Engineer: The target is a nuclease homologue from Rhodobacterales, possibly a single domain of it: MLKSFSFWACLAASCAISSASFSAPVRPQDVYVIDGDTIDVEGQRYRLVGFDTPETWKPKCNFELQLGKQATARLRTLVTSGQILEINILPGKDKYGRGLAKLLVGGADVGDILRDEGLARSYTGGKRQEWC

The starting nanobody, numbered sequentially along its chain, is: QVQLQESGGGLVQAGGSLRLSCAASGSISSLEYMGWYRQAPGKEREFVAAITRGGYLVYADSVKGRFTISRDNAKNTVYLQMNSLKPEDTAVYYCAVREAGYNGKSYWGQGTQVTVSS

Co-folded model of the target and the binder:
């Protein structure tokens, strides 16, 4: 994909940056929300960094399940809101082999939006805080 | 610290309605959510409903369509409107709140009895 041209490869382009990450526009139809902190973009799975949402797969309690459904639905609404959607792909992968990214809606990190709304918590790795 | 004051429990016939109230005071601006749990005799405490800081509503499947949670931000009070009550709704109902942040604490009210007679 020549879109990676701006991010990872110094192809003969006027804006080449040898090792930098960039935010780039994405179309809403190319972003598939898996859950409140996980998306697929053109067949690649990304963990959205900086926050954690409740689990909808094997939740530990009903509250976690129900809040996780709301977080997932909210992220879908943000992606389809009509605001400018940008992805910032970061170097590396997590322990599950997912890429790492930030997703911006209208210039705002969705993690900040979801945290402010009580649908997510700050998370920088390690043991997840329990929702129950 | 957060202090919780509950009211509104009582005895009601099946099909009836009750409204529970829970007023929160103290460090209220740091709350992630406010809500309700219940515990029937011999059963584990279970989630009923909650409202997040952003105004999102979550309900246990067993109460969807019958119970409505709402909030008065000026009074820092959460309400649980319980309609079409059934004998299986009989329980002690607890207000619960959680502080925002990684190490946020949960606070619980003293509980209010709801009894639904058939």
């Amino acid at each position: 994909m020549l879109k990676s041209f701006s991010f990872w490869a110094c192809l003969a382009a006027s804006c080449a940056i040898s090792s930098a990450s960039f935010s780039a526009p994405v179309r809403p139809q190319d972003v598939y929300v898996i859950d409140g902190d996980t998306i697929d973009v053109e067949g690649q799975r990304y963990r959205l960094v900086g926050f954690d949402t409740p689990e909808t797969w094997k939740p530990k309690c009903n509250f976690e399940l129900q809040l996780g459904k709301q977080a997932t639905a909210r992220l879908r609404t943000l992606v389809t809101s009509g605001q400018i959607l940008e992805i910032n792909i970061l170097p590396g992968k997590d322990k599950y082999g997912r890429g790492l990214a930030k997703l911006l809606v209208g210039g705002a990190d969705v993690g900040d939006i979801l945290r402010d709304e009580g649908l997510a918590r700050s998370y920088t790795g390690g043991k997840r805080q329990e929702w129950c | 610290q957060v202090q919780l004051q509950e009211s509104g429990g009582g005895l009601v016939q099946a099909g009836g309605s009750l409204r529970l109230s829970c007023a929160a005071s103290g460090s209220i601006s740091s709350l992630e959510y406010m809500g309700w749990y219940r515990q029937a005799p011999g059963k584990e405490r279970e989630f009923v409903a909650a409202i997040t800081r952003g105004g999102y509503l979550v309900y246990a499947d067993s109460v969807k369509g019958r119970f409505t949670i709402s909030r008065d931000n000026a009074k820092n009070t959460v309400y649980l409107q319980m309609n079409s009550l059934k004998p299986e709704d009989t329980a002690v109902y607890y207000c619960a709140v959680r502080e925002a942040g990684y190490n946020g604490k949960s606070y619980w009210g003293q509980g209010t009895q709801v009894t639904v007679s058939s």

Analyst: All structures and binding effects here are computed rather than measured, so they may be mistaken.

Engineer: The first variant is G54R, in the binder's CDR2, where the glycine makes a backbone-to-backbone hydrogen bond with target E117. What happens?

Analyst: Predicted affinity decreases sharply, and the starting design remains the incumbent. The variant has no reliable bound arrangement, so its contacts are unknown. Where two backbones come this close, there is probably too little room for arginine, even with acidic target residues nearby.

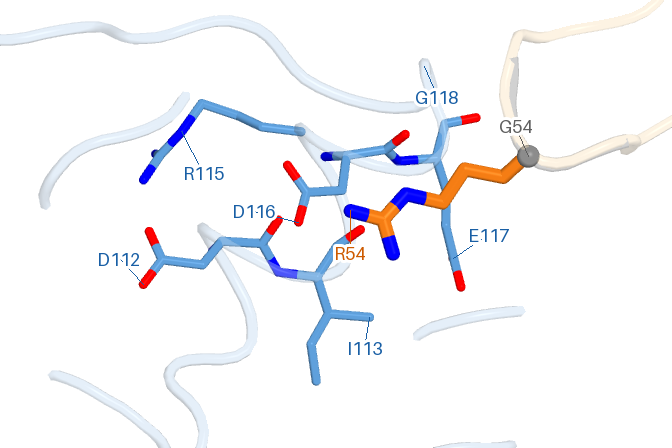
G54R is laid onto the earlier design's pose near target R115, D116, E117 and G118, with the old residue gray, the new one orange and the target's residues blue. In every panel, a dashed line is a polar contact in that particular model; a bond that most other predictions lack is treated as absent in the text.

Engineer: What about Y102R/N103D in CDR3? Y102 rests against target Q129 and hydrogen-bonds to it through its backbone, while N103 only grazes it.

Analyst: The pair is superior by the score and becomes the incumbent. R102 keeps both of the tyrosine's interactions, and D103 has no persistent contact with the target. The contacts don't explain the gain, and neither substitution can be credited alone.

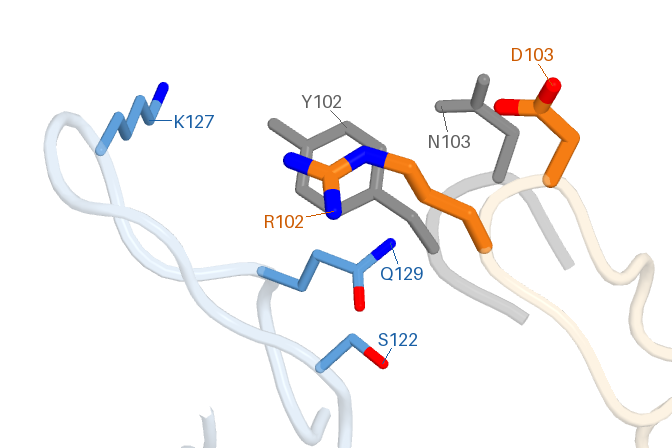
Y102R/N103D is shown with target S122, K127 and Q129.

Engineer: Next is M34T in CDR1. The methionine makes no lasting contact with the target.

Analyst: This is expected to help, and it is carried forward. Threonine doesn't engage the target either, so any effect is presumably indirect. This position usually faces into the nanobody's core, where a smaller, branched side chain might adjust how CDR1 sits.

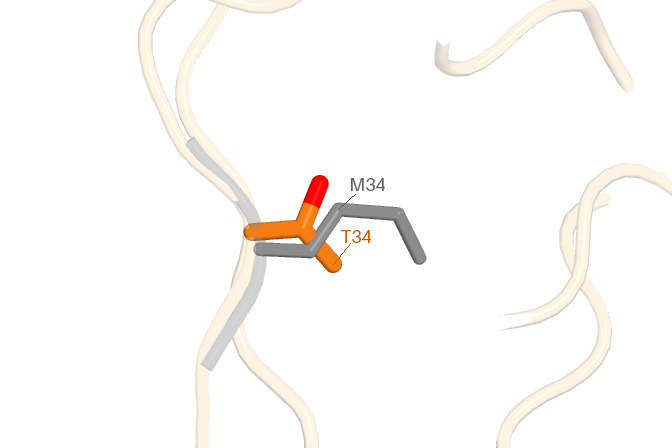
M34T is shown with no target residue close enough to be drawn.

Engineer: How does Y56L fare? This CDR2 tyrosine lies against target Q70, R74, E117 and L119, and hydrogen-bonds to R74.

Analyst: It is predicted to impair binding, so the tyrosine stays. Leucine reaches only L119. Elsewhere, binder Y33 gains contact with target L67, the backbone bond to Q129 shifts from binder R102 to G101, and G54 loses its bond to E117. Leucine likely suits the nonpolar part of this patch but cannot replace a broad ring with a polar tip.

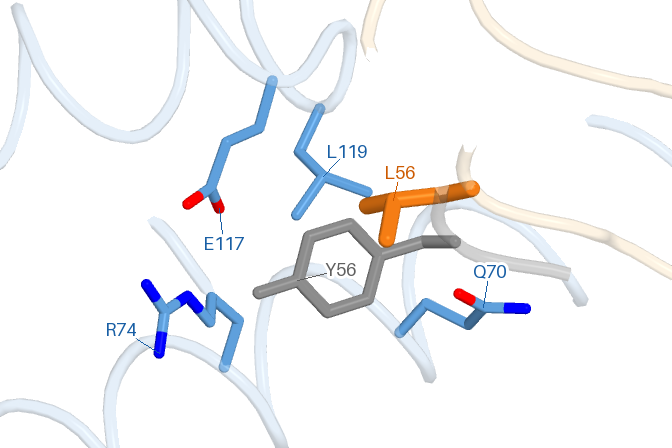
Y56L is shown with target Q70, R74, E117 and L119.

Engineer: And Y56L/L57P? That replaces the same tyrosine along with L57, whose backbone hydrogen-bonds to target Q70.

Analyst: Predicted affinity is about unchanged, and the incumbent stays. L56 touches E117 and L119, and P57 preserves the backbone bond to Q70. Binder Y33 gains contacts with target L67 and W131 and a hydrogen bond to the G118 backbone. The G54 and R102 backbone bonds are lost, as is V58's contact with Q70. Since Y56L alone is unfavorable, proline appears to compensate, perhaps by stiffening CDR2.

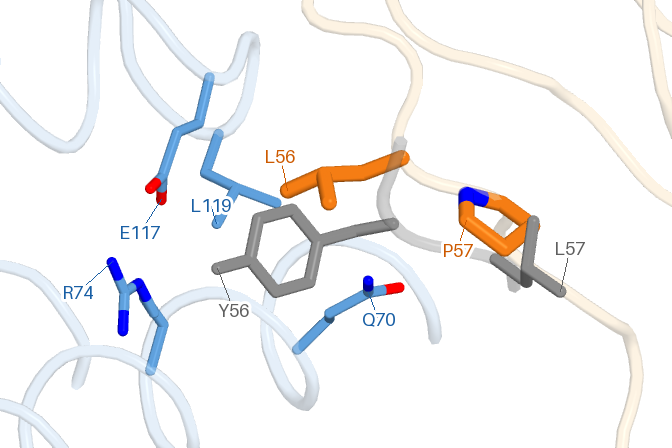
Y56L/L57P is shown with target Q70, R74, E117 and L119.

Engineer: Suppose that tyrosine, which touches both target R74 and E117, is changed by Y56R.

Analyst: The variant is far inferior by the score and is dropped. R56 forms a salt bridge with E117, hydrogen-bonds to its backbone and touches Q70 and L119, but it also puts positive charge beside R74. Among other shifts, binder G54 loses its bond to E117, and F47 and V58 lose contact with target Q66 and Q70, respectively. Repulsion and a disturbed fit plausibly outweigh the salt bridge, whereas neutral tyrosine can sit between both charges.

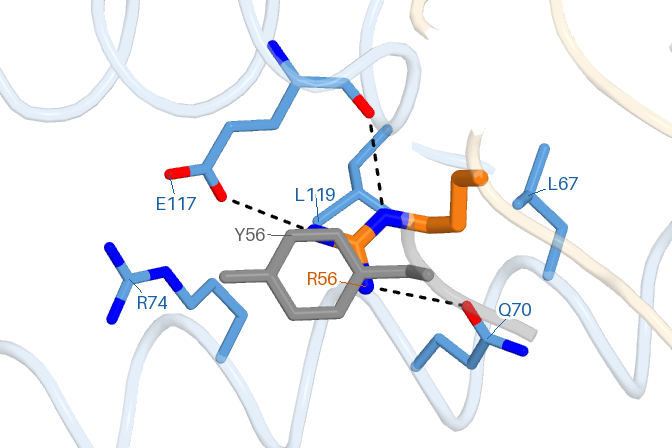
Y56R is shown with target L67, Q70, R74, E117 and L119.

Engineer: In CDR3, R98 lies against target R121 despite their like charges. What does R98K do?

Analyst: It is computed to be strongly unfavorable, so R98 is retained. Lysine keeps the positive charge near R121 but loses the close contact. Two arginines can stack their flat guanidinium groups, so lysine may pay the electrostatic cost without that reward.

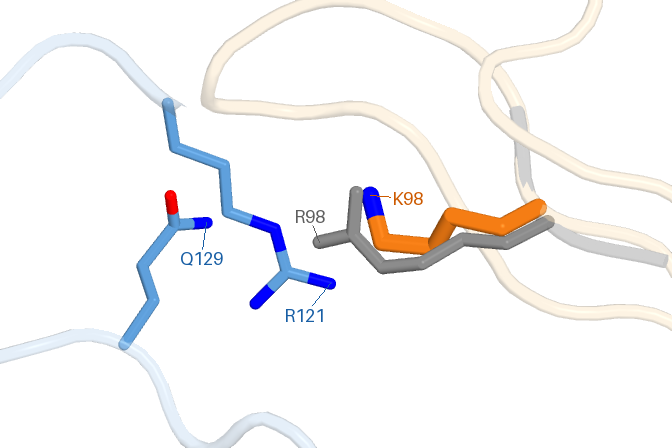
R98K is shown with target R121 and Q129.

Engineer: Then there is Y33H in CDR1, where the tyrosine sits against F63 on a target helix.

Analyst: Predicted affinity increases greatly, making this the new incumbent. Histidine still meets F63, and the neighboring binder residue E32 now touches target G118 in addition to its salt bridge with R121. The smaller ring may let CDR1 settle closer, although that modest change in contacts doesn't fully explain so large a gain.

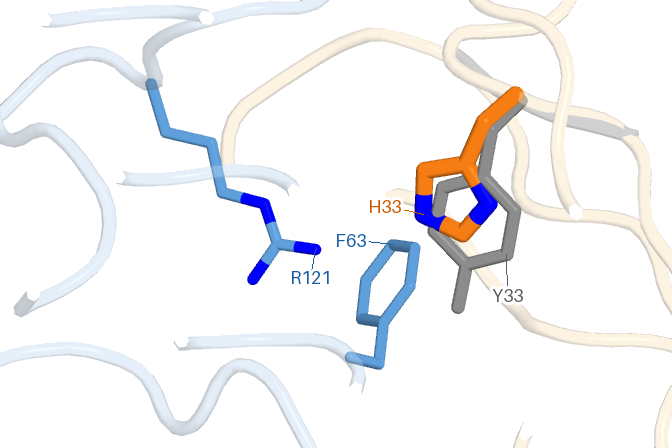
Y33H is shown with target F63 and R121.

Engineer: What about D103S? The CDR3 aspartate only brushes target Q129.

Analyst: It is expected neither to help nor to hurt, and D103 stays. Serine makes the same marginal contact, which suggests that a negative charge isn't needed at this edge of the interface.

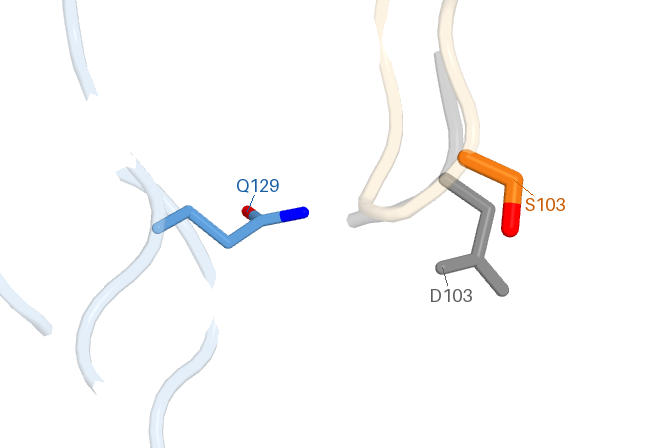
D103S is shown with target Q129.

Engineer: R98W puts an aromatic ring in place of the arginine that lies against target R121. How does that come out?

Analyst: It is expected to hurt badly and is not kept. Tryptophan finds no consistent contact with the target. Binder R53 gains hydrogen bonds to the backbone of target R115 and D116, without making up the loss. Both replacements at 98 give up the close contact with R121, so arginine's reach and shape seem to matter more than removing the like charge.

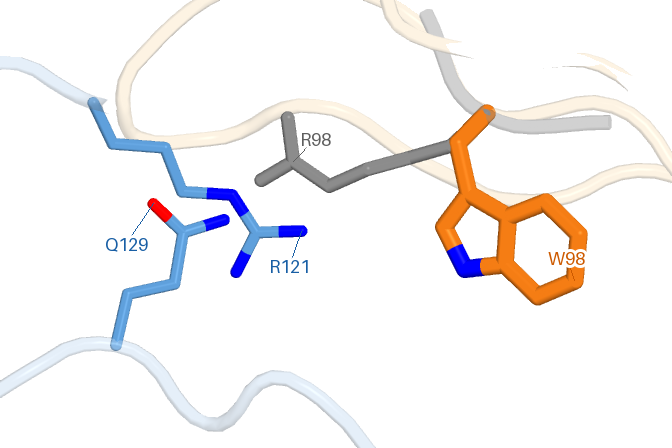
R98W is shown with target R121 and Q129.

Engineer: Consider R102H/D103Q. In the incumbent, R102 bonds to target Q129 through its backbone, and D103 hardly reaches that residue.

Analyst: The variant is about level by the score, so the incumbent holds. H102 keeps the backbone bond and adds another hydrogen bond and side-chain contact with Q129, while Q103 stays clear of the target. Tyrosine, arginine and histidine can all make that backbone bond, which may be why this stretch accepts different side chains.

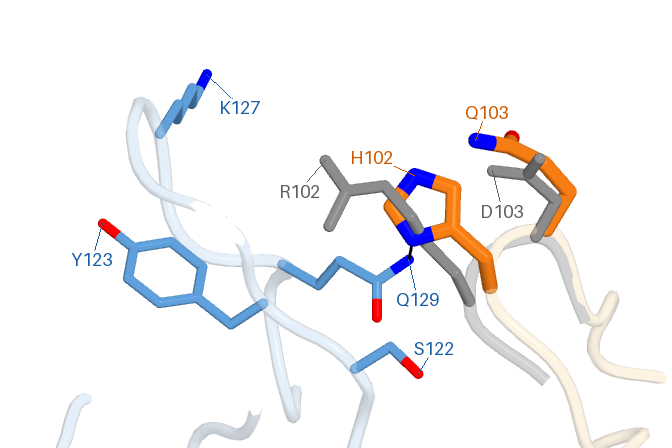
R102H/D103Q is shown with target S122, Y123, K127 and Q129.

Engineer: In CDR2, T52 hydrogen-bonds to the backbone of target E117 and nestles against G118. What is the effect of T52E?

Analyst: It is predicted to impair binding severely, and T52 remains. No dependable pose emerges. Glutamate is longer, cannot donate a hydrogen bond as threonine's hydroxyl does, and brings negative charge toward E117. Any of these could disrupt a snug fit against the target's backbone.

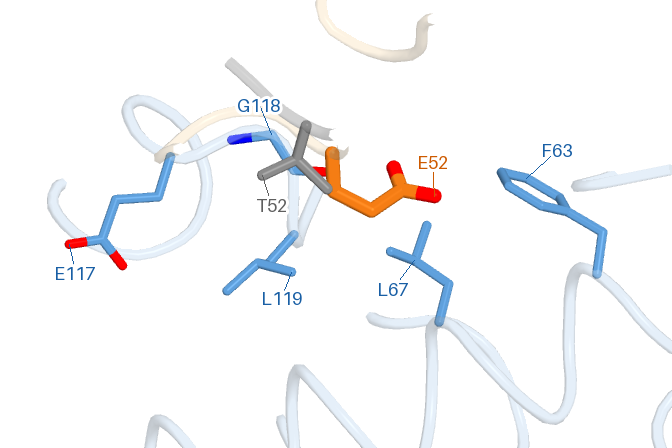
T52E is laid onto the earlier design's pose near target F63, L67, E117, G118 and L119.

Engineer: G54A adds a methyl group to the glycine whose backbone bonds with that of target E117.

Analyst: That is computed to be unfavorable, though less so than arginine was, and glycine is kept. Alanine preserves the bond and touches E117, but binder L57 loses its backbone bond to target Q70. Even a methyl may nudge CDR2 out of place, or the turn may need backbone angles that come easily only to glycine.

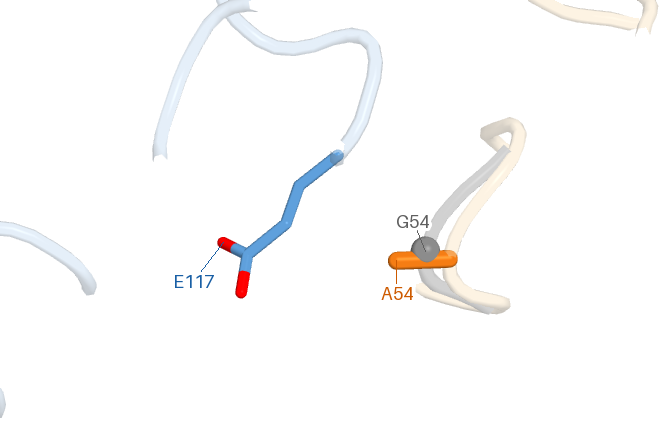
G54A is shown with target E117.

Engineer: What about E32R/T52R? E32 in CDR1 touches target G118 and forms a salt bridge with R121, and T52 contacts G118 and the E117 backbone.

Analyst: Predicted affinity decreases steeply, so neither substitution is adopted. The complex cannot be modelled with confidence. Arginine at 32 would face a like charge, and at 52 it would probably crowd the target's backbone, but their effects can't be separated.

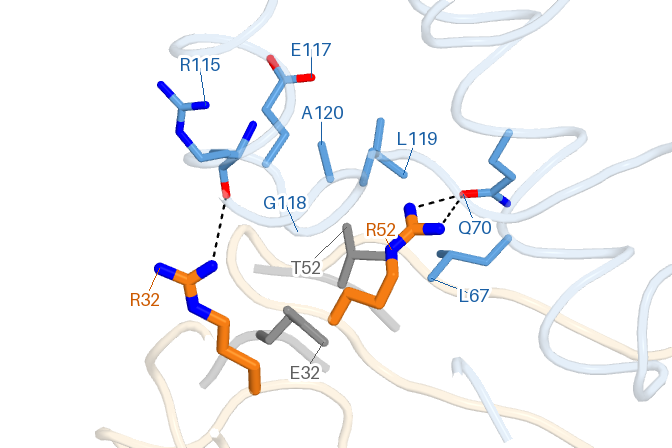
E32R/T52R is shown with target residues including L67, R115, E117, G118 and L119.

Engineer: E32W/H33L changes two CDR1 neighbors, the glutamate paired with target R121 and the histidine against F63.

Analyst: This variant is much inferior by the score, leaving the incumbent in place. W32 touches G118, R121 and W131, and L33 still meets F63. Binder R53 and D61 gain hydrogen bonds, but the salt bridge is gone, R98 loses its close contact with R121, and Y56 leaves target Q70. The disruption around R121 is a plausible cause, though losing the histidine may also contribute.

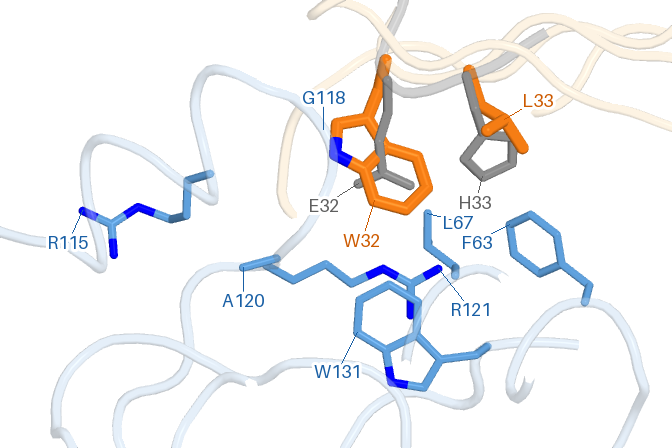
E32W/H33L is shown with target residues including F63, G118, R121 and W131.

Engineer: And E32W/R53H? That replaces the same glutamate along with CDR2's R53, which only skims target D116, E117 and G118.

Analyst: The pair is computed to be highly unfavorable and is set aside. W32 again touches G118, R121 and W131, while H53 just grazes D116. Binder H33 gains a bond to the G118 backbone and V58 reaches F63, but the salt bridge and the R98–R121 and Y56–Q70 contacts disappear again. That repetition points toward E32W, although it never appears alone.

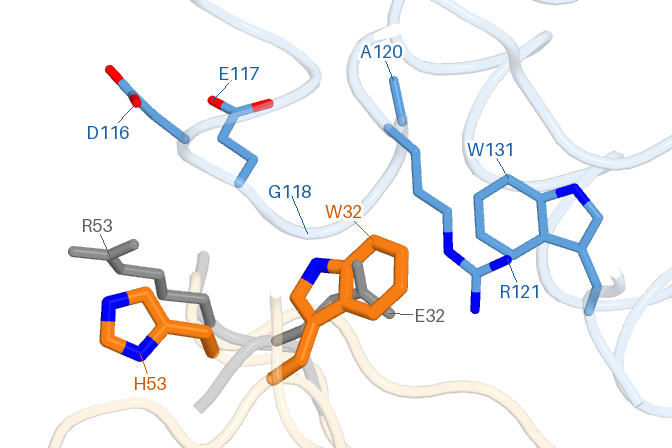
E32W/R53H is shown with target D116, E117, G118, A120, R121 and W131.

Engineer: Which design is best overall?

Analyst: The one carrying Y33H/M34T/Y102R/N103D, which is far superior to the start by the score and has a confidently predicted interface: QVQLQESGGGLVQAGGSLRLSCAASGSISSLEHTGWYRQAPGKEREFVAAITRGGYLVYADSVKGRFTISRDNAKNTVYLQMNSLKPEDTAVYYCAVREAGRDGKSYWGQGTQVTVSS

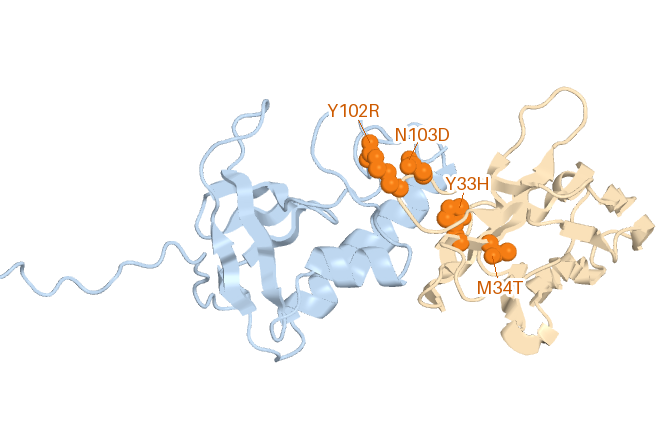
The whole final complex is shown with the target pale blue, the binder pale orange and the side chains that differ from the start as orange spheres.

Engineer: What does this target want from a binder?

Analyst: The predictions favor a close CDR2 fit against target E117 and G118, with a small hydrogen-bond donor such as threonine at binder position 52 and glycine at 54. At 56 they favor tyrosine, spanning target Q70, R74, E117 and L119. Leucine there keeps pace only alongside proline at 57.

The target helix bearing F63, Q66, L67 and Q70 is met by binder H33, F47, V58 and the backbone of 57, with the compact histidine preferred over tyrosine at 33. Target R121 is best served by arginine at 98 and, apparently, glutamate at 32. Binder position 102 supplies a backbone bond to target Q129, and both it and 103 allow some variety. Away from the interface, threonine is favored over methionine at 34.

The predictions argue against long charged residues at 52, any side chain at 54, positive charge beside target R74, and substitutions that give up the contacts with R121, even when they add contacts elsewhere.